The starting design is an 85-residue minibinder whose three helices lie against a phosphotyrosine protein phosphatase I domain-containing protein from Bacteroidia.

Target sequence: MILCIIYLRQNQLILKPKMKILFLSLRNCCRSQIAEAILKHIEPNLEIYSAGIDPAPEINPVVFEIMKEAGIPVNEKKPSAFTEIAGLEFDYLITVGDSTIEEFKIPPLKYKQKIHLGFHNPFKNQKDIHKIKESCREIRDEIMVELDYFSHHYIQPTKAR

Starting binder sequence: NKEDDKIIKKLRKKKEELIKELSEAFKKNDPIEILILTIKIGTKRIAILLLRFRNGEVEEDDIINALERFARLLIFALYRVIDSQ

The predicted pose of the binder on its target:
């Protein structure tokens, strides 16, 4: 009887759907790509996505450089439109933009909870590539702090010892 | 200003070290250390943004947003201390 109960609990844990998290931004070419990559690194067993309202044609090359410096891999796929994942239901929708108020209207997506993370735009009023890279490094580091808090506040308390 | 750029570089390096310590403090579940590190990291981020604002690299709204985020993280850190008893 005890072994049967332990077996059923293990099978319930194996069969339980993974938490789904979406990082949503306007272009999906910089800040949301960084966030997706960082959270995948911290929480490799979750289903983590990013998408754009109006996706750029490519991930900004600076993302690959600064994330390599941190030892965090970034997939070399193109930015994704939100329509590609609109059929999924997310446990968390994390919007990524410049302010505490979203700079864009949230499209029709299914989610249980929404959180906004505001970060400055590293390309706004700046053309010096070295200054842009330093700003992107700052954003990477700020996202690391926020996602450490997110992971340990919302995700890790639900895990078994 | 070139002197400001040197100060910013030093602050960034120290902040990077503190962020690694914060990650370890989370693994140890040490809520007081998490709170202290959150303060140290947040103050250095605000200092960096103030210098960049003086240099015309960021806007006032960027500083306001950073302060609001700092306050939210402090509230989370304080709740972890309270919950730890």
């Amino acid at each position: 009887m005890i072994l049967c109960i332990i077996y059923l609990r293990q099978n319930q844990l194996i069969l339980k759907p993974k938490m789904k998290i979406l990082f949503l931004s306007l272009r999906n070419c910089c800040r949301s790509q960084i966030a997706e990559a960082i959270l995948k690194h911290i929480e490799p067993n979750l289903e983590i996505y990013s998408a754009g309202i109006d996706p750029a044609p490519e991930i900004n090359p600076v993302v690959f450089e600064i994330m390599k410096e941190a030892g965090i891999p970034v997939n070399e796929k193109k930015p994704s439109a939100f329509t590609e994942i609109a059929g999924l239901e997310f446990d968390y929708l994390i919007t990524v933009g410049d302010s505490t108020i979203e700079e864009f209207k949230i499209p029709p997506l299914k989610y249980k909870q929404k959180i906004h993370l505001g970060f400055h735009n590293p390309f706004k009023n700046q053309k010096d590539i070295h200054k842009i890279k330093e700003s992107c490094r700052e954003i990477r580091d700020e996202i690391m702090v926020e996602l450490d808090y997110f992971s340990h506040h919302y995700i890790q308390p639900t895990k078994a010892r | 200003n070139k002197e400001d750029d040197k100060i910013i570089k030093k602050l960034r390096k120290k902040k990077e070290e503190l962020i690694k310590e914060l990650s370890e403090a989370f693994k140890k579940n040490d809520p007081i250390e998490i709170l202290i590190l959150t303060i140290k990291i947040g103050t250095k981020r605000i200092a960096i943004l103030l210098l960049r604002f003086r240099n015309g690299e960021v806007e006032e709204d960027d500083i306001i947003n950073a302060l609001e985020r700092f306050a939210r993280l402090l509230i989370f850190a304080l709740y972890r201390v309270i919950d730890s008893q």

Most of the interface follows one target helix. At one end, the binder's Arg12, Arg52, Arg69 and Arg72 form salt bridges with the target's Glu134, Glu138, Glu142 and Glu146. Further along, the binder's Ile19, Leu22, Phe26, Leu73 and Phe76 cover a patch around the target's Val145 and Tyr149. Throughout, residues numbered up to 85 are the binder's, and higher numbers are the target's.

All the structures and binding effects described here come from prediction, and none has been measured.

## Ser23 and Thr38

What happens when S23E/T38F replaces two small hydroxyl side chains? The binder's Ser23 hydrogen-bonds to the target's Asp148, and Thr38 to Tyr149. This variant is expected to be a much weaker binder than the start. Both hydrogen bonds disappear: Glu23 only grazes Met144 and Asp148, while Phe38 rests on Val145. Phe26 also loses Tyr149. A carboxylate near Asp148 and a bulky ring near Tyr149 could each be responsible.

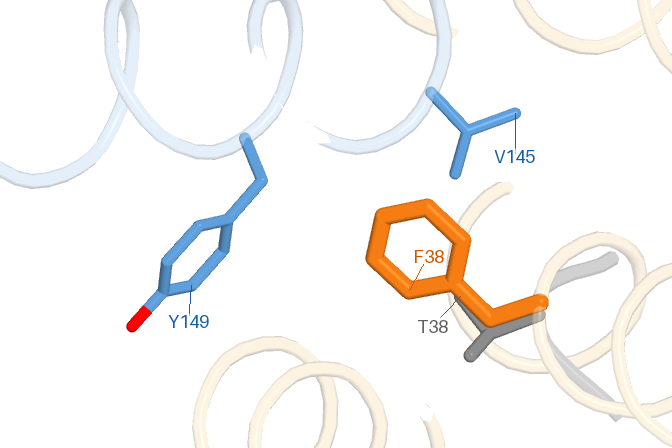
T38F beside the target's Val145 and Tyr149, with the old side chain in gray, the new one in orange and target residues in blue. These views use one predicted model apiece and draw its polar contacts as dashes; the text counts only contacts that most of the models share.

## Leu22 and Leu73

How does L22F/L73N change the fit? Leu22 sits on the target's Val145, and Leu73 on Glu146 and Tyr149. The pair is expected to make a weaker binder than the start. Phe22 extends to Asp148 and Tyr149, and Asn73 hydrogen-bonds to Glu146 while keeping Tyr149. Crowding by the ring or the loss of a nonpolar leucine may outweigh these gains.

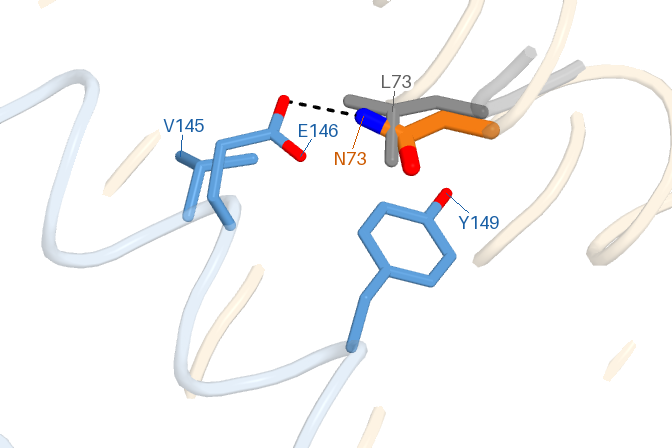
L73N with the target's Val145, Glu146 and Tyr149.

## Lys15 and Arg45

Can valines stand in for two positive residues, as in K15V/R45V? Lys15 only brushes the target's Glu138, Asp141 and Glu142, and Arg45 lies against Glu142 without a steady salt bridge. The result is expected to be a stronger binder, and it becomes the best design so far.

Val15 has no lasting target contact, Val45 still touches Glu142, and Arg12 trades its salt bridge with Glu138 for one with Asp141. Perhaps the long, flexible side chains cost more to confine than their loose contacts repaid, though neither swap can be credited alone.

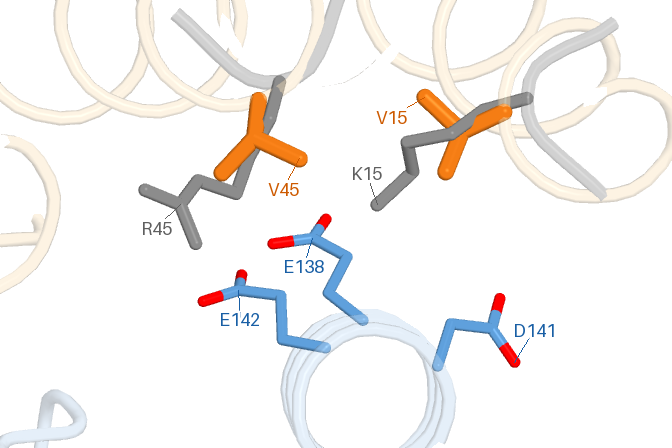
K15V and R45V near the target's Glu138, Asp141 and Glu142.

## Glu59 and Ala77

What does E59R/A77F do to the valine-bearing design? Glu59, in a binder loop, skims the target's Lys124 and Asn125, while Ala77 sits against Tyr149. A much weaker binder is expected, and the complex has no reliable predicted arrangement. With no new contacts to inspect, the reasons are guesses: arginine could repel Lys124, or phenylalanine could overfill the space beside Tyr149.

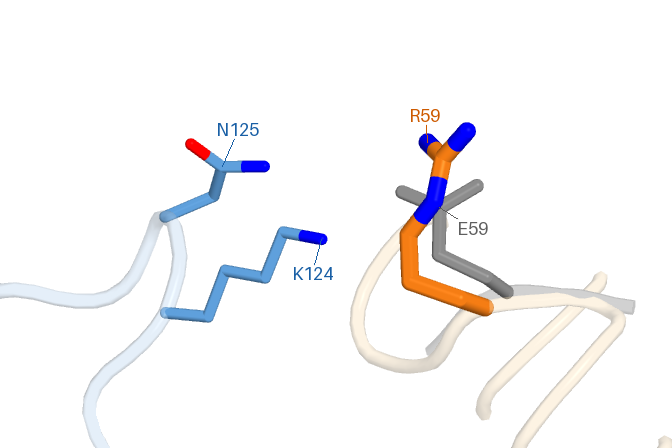
E59R, overlaid on the earlier design's pose, near the target's Lys124 and Asn125.

## A ring at position 73

Does L73F suit the spot where the binder's leucine meets the target's Glu146 and Tyr149? Compared with the best design so far, it is expected to be a weaker binder. Phe73 keeps both partners and adds Val145, but Thr38 stops packing against Tyr149 and Arg69 leaves Leu117. The larger side chain seems to disturb its neighbors' fit.

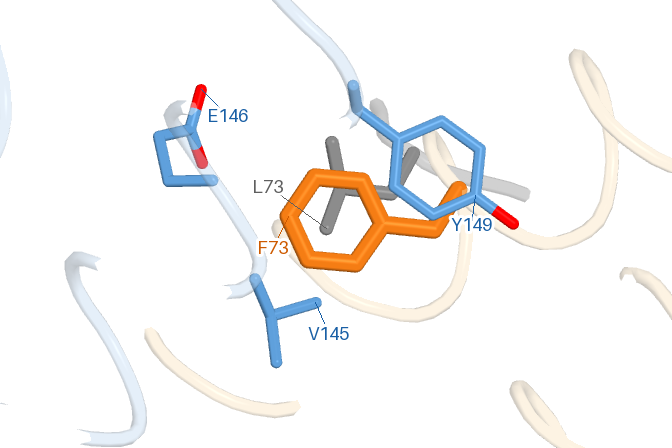
L73F among the target's Val145, Glu146 and Tyr149.

## Glu16 and Arg72

What comes of removing two charges with E16A/R72F? Glu16 lies near the target's like-charged Asp141, and Arg72 forms a salt bridge with Glu146. This variant is expected to be a much weaker binder, with no dependable placement on the target. Losing the Glu146 salt bridge is a plausible cause, but Glu16 may also contribute more than its acidic neighbor suggests.

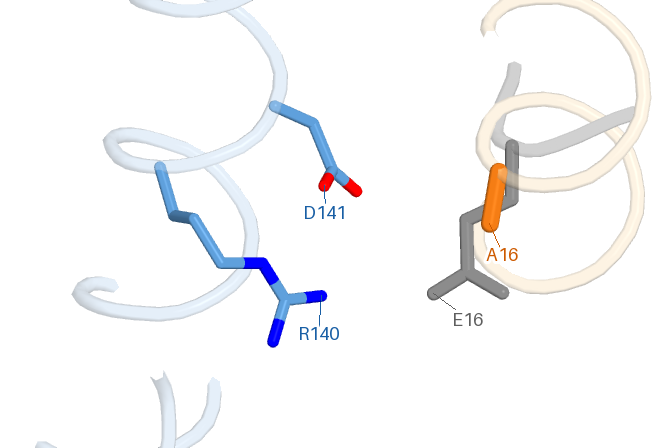
E16A near the target's Arg140 and Asp141.

## Ile34 and Glu59

Do the smaller side chains of I34T/E59D matter? In the best design so far, Ile34 just reaches the target's Tyr149, and Glu59 lightly touches Lys124 and Asn125. Predicted binding is about the same, and the swaps are not kept. Thr34 remains a marginal contact, while Asp59 forms a salt bridge with Lys124. An ion pair at the edge may add little because water competes for both charges.

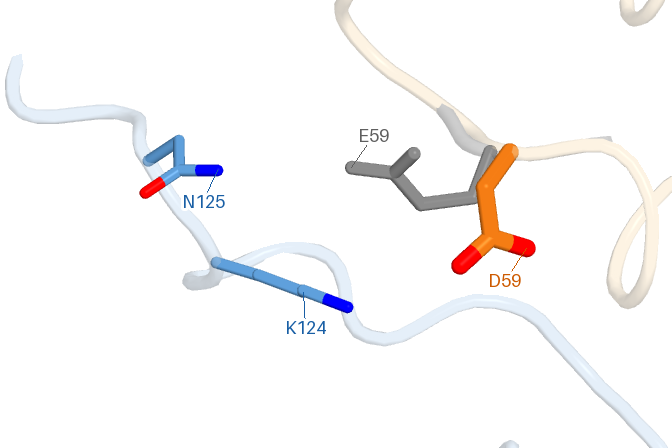
E59D beside the target's Lys124 and Asn125.

## Position 22 on its own

What does L22F do alone, replacing the leucine that rests on the target's Val145? It is expected to give a weaker binder than the best design so far. The ring again spans Val145, Asp148 and Tyr149, but Ile19 loses its contact with Val145. Phenylalanine probably crowds a patch that leucine already fills well.

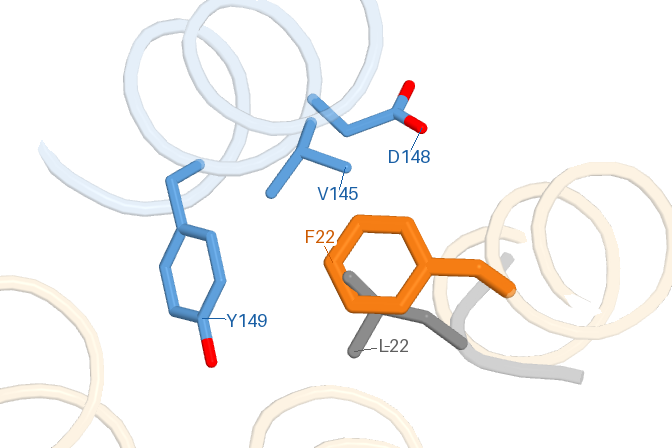
L22F with the target's Val145, Asp148 and Tyr149.

## Valine at position 26

How does the interface respond to F26V? The binder's Phe26 lies across the target's Asp148, Tyr149 and His152. With valine there, the design is expected to be a much weaker binder. Only the His152 contact survives, and the distant Arg69 loses its packing against Leu117 and Glu146. A short side chain apparently cannot replace the ring's broad surface.

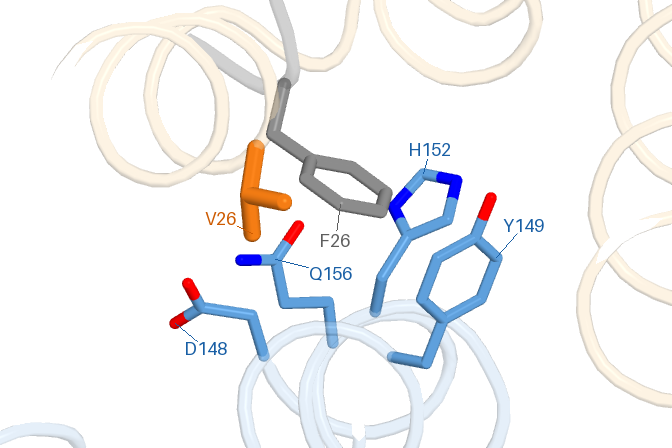
F26V near the target's Asp148, Tyr149, His152 and Gln156.

## Ile19

What difference does one carbon make in I19V? Ile19 contacts the target's Asp141 and Val145. This variant is expected to be a stronger binder, so Val19 joins Val15 and Val45 in the best design so far. Valine keeps both contacts and adds Met144, while Glu16 now packs against Asp141. The smaller side chain may let the binder's first helix settle more snugly onto the target.

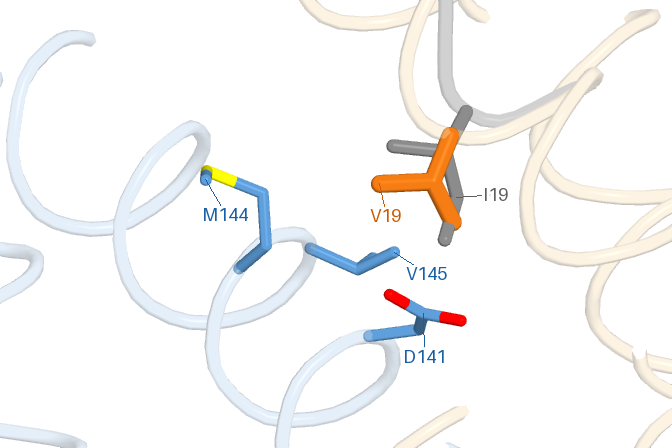
I19V against the target's Asp141, Met144 and Val145.

## Arg52 and Arg69

What follows when R52L/R69N replaces two arginines in this three-valine design? Arg52 pairs with the target's Glu138. Arg69 forms salt bridges with Glu142 and Glu146, hydrogen-bonds to the Gly118 backbone, and lies against Leu117 and Phe119. The expectation is a much weaker binder, for which no trustworthy bound structure emerges. Neither replacement supplies a positive charge, and asparagine is probably too short to span Arg69's network, although the two effects cannot be separated.

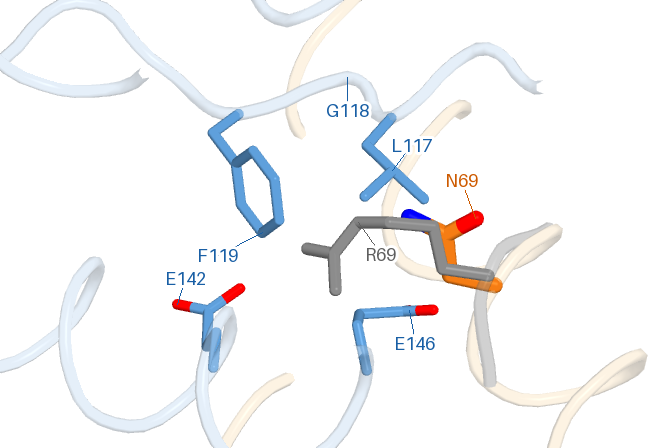
R69N, overlaid on the earlier design's pose, with the target's Leu117, Gly118, Phe119, Glu142 and Glu146.

## Threonine at position 26

Can F26T offer a polar alternative to the ring covering the target's Asp148, Tyr149 and His152? It is expected to be a weaker binder than the best design so far. Thr26 makes only glancing contact with Asp148 and His152, though the binder's Asn29 gains a hydrogen bond to His152. Like valine, threonine loses Tyr149, which suggests that size and reach matter here.

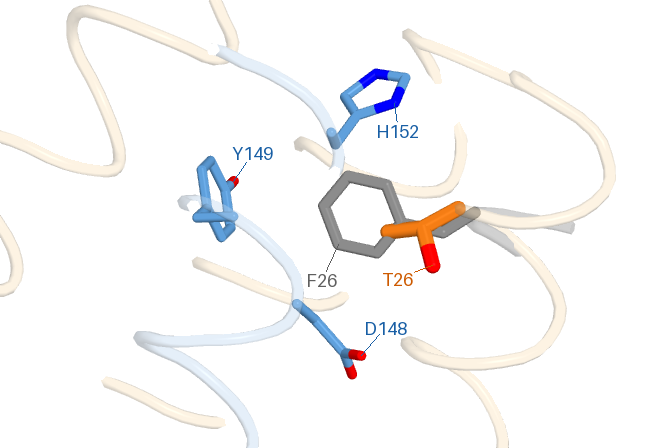
F26T beside the target's Asp148, Tyr149 and His152.

## Ile48 and Glu59

What is the effect of I48L/E59N? Ile48 has only a faint contact with the target's Glu138, as does Glu59 with Lys124. The variant is expected to be neither a stronger nor a weaker binder, and it is not carried forward. Leu48 rests more fully on Glu138, while Asn59 has no steady partner. Both positions may be too peripheral for modest changes to count.

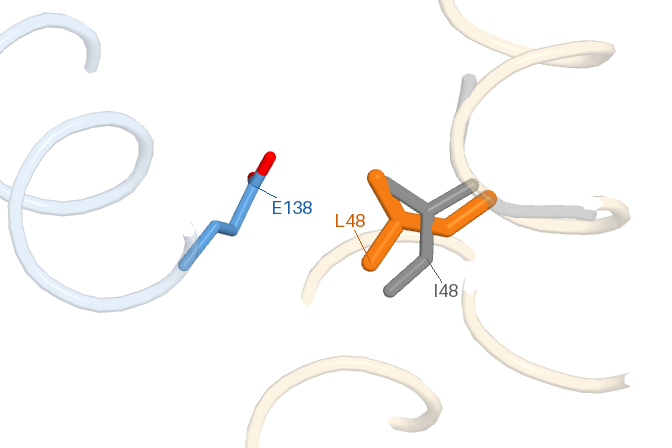
I48L next to the target's Glu138.

## Lys9 and Leu22

How does K9N/L22F fare now that Val19 is in place? Lys9 grazes the target's Glu134, and Leu22 still sits on Val145. Together the swaps are expected to produce a much weaker binder. Asn9 stays at the fringe of Glu134, Phe22 again spreads to Asp148 and Tyr149, and Glu16 no longer packs against Asp141. Crowding at position 22 and a lost positive charge may both contribute, but the contacts do not explain so large a drop.

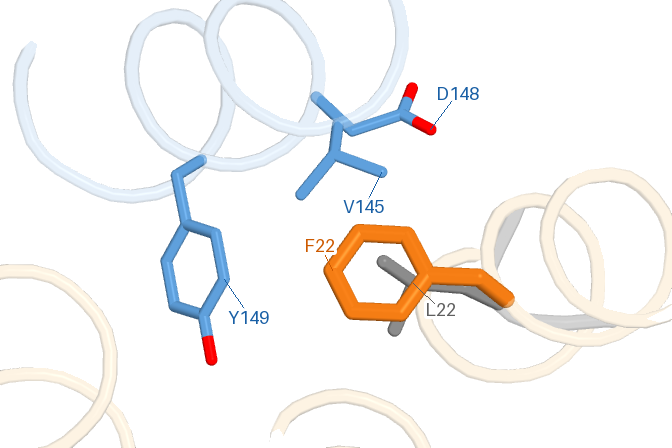
L22F beside the target's Val145, Asp148 and Tyr149.

## Phe76

What happens when F76D puts an acid in place of the ring touching the target's Tyr149 and His153? Expected binding is essentially unchanged, so the best design so far keeps its phenylalanine. Asp76 retains Tyr149 and loses His153, while the binder's Asp62 and Asn65 gain contacts with Ser99. Those gains may compensate, or the ring may have contributed little.

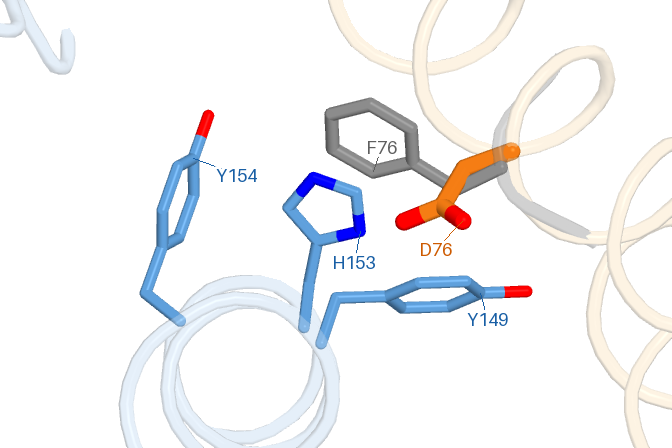
F76D near the target's Tyr149, His153 and Tyr154.

## Charge at position 52

What does R52E do, reversing the charge that pairs with the target's Glu138? The variant is expected to be a weaker binder. Glu52 now faces Glu138 with a like charge, and Arg12 shifts to form a salt bridge with that same target glutamate. Repulsion replacing attraction is the likely cause, perhaps softened by Arg12's move.

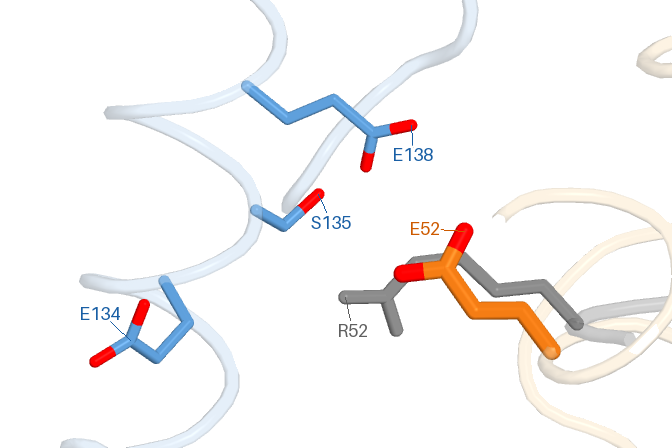
R52E near the target's Glu134, Ser135 and Glu138.

## Val15 and Glu33

How does V15F/E33K compare with the best design so far? Val15 only skims the target's Asp141, and Glu33 has no regular contact. A much weaker binder is expected. Phe15 presses against Asp141 and Glu142, while Lys33 stays off the target. Glu16 loses both its packing on Asp141 and a salt bridge with Arg140. The ring may be displacing that neighbor, though an indirect effect of Lys33 cannot be excluded.

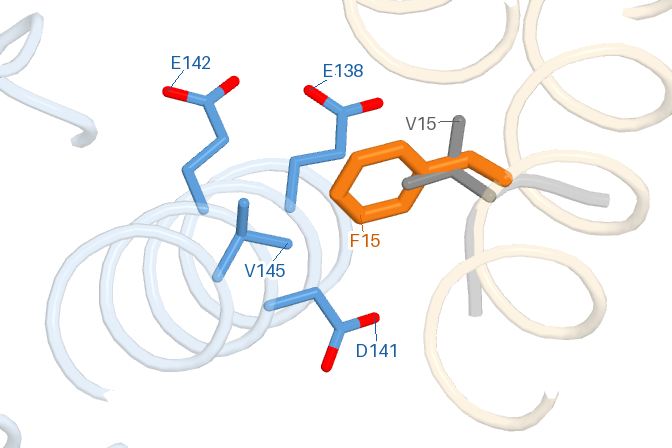
V15F among the target's Glu138, Asp141, Glu142 and Val145.

## What this target wants

The best design overall carries K15V/I19V/R45V. It is expected to be a much stronger binder than the start, and its interface is predicted with confidence.

Final binder sequence: NKEDDKIIKKLRKKVEELVKELSEAFKKNDPIEILILTIKIGTKVIAILLLRFRNGEVEEDDIINALERFARLLIFALYRVIDSQ

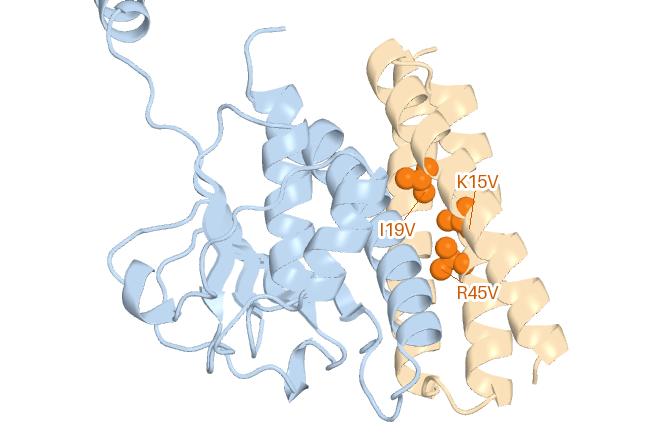
The final complex, with the target in pale blue, the binder in pale orange and the side chains that differ from the start as orange spheres.

Around the target's Val145 and Tyr149, the predictions favor nonpolar side chains of carefully matched size: valine at binder position 19, leucine at 22 and 73, and a broad aromatic ring at 26. Small side chains also appear to suit 15 and 45, though those valines were introduced together.

Along the target's acidic stretch, the predictions favor arginines that reach a partner. Arg52 opposite Glu138 has the clearest support, while the evidence for Arg69 and Arg72 beside Glu142 and Glu146 comes from paired swaps. The same caution applies to keeping the hydrogen bonds from Ser23 and Thr38. Positions 34, 48 and 76 look more tolerant, and 59 accepts aspartate or asparagine in the pairs tried.

The predictions argue against shrinking Phe26, placing an acid opposite Glu138, or adding bulk at 22 and 73, where phenylalanine touches more of the target yet is expected to bind more weakly.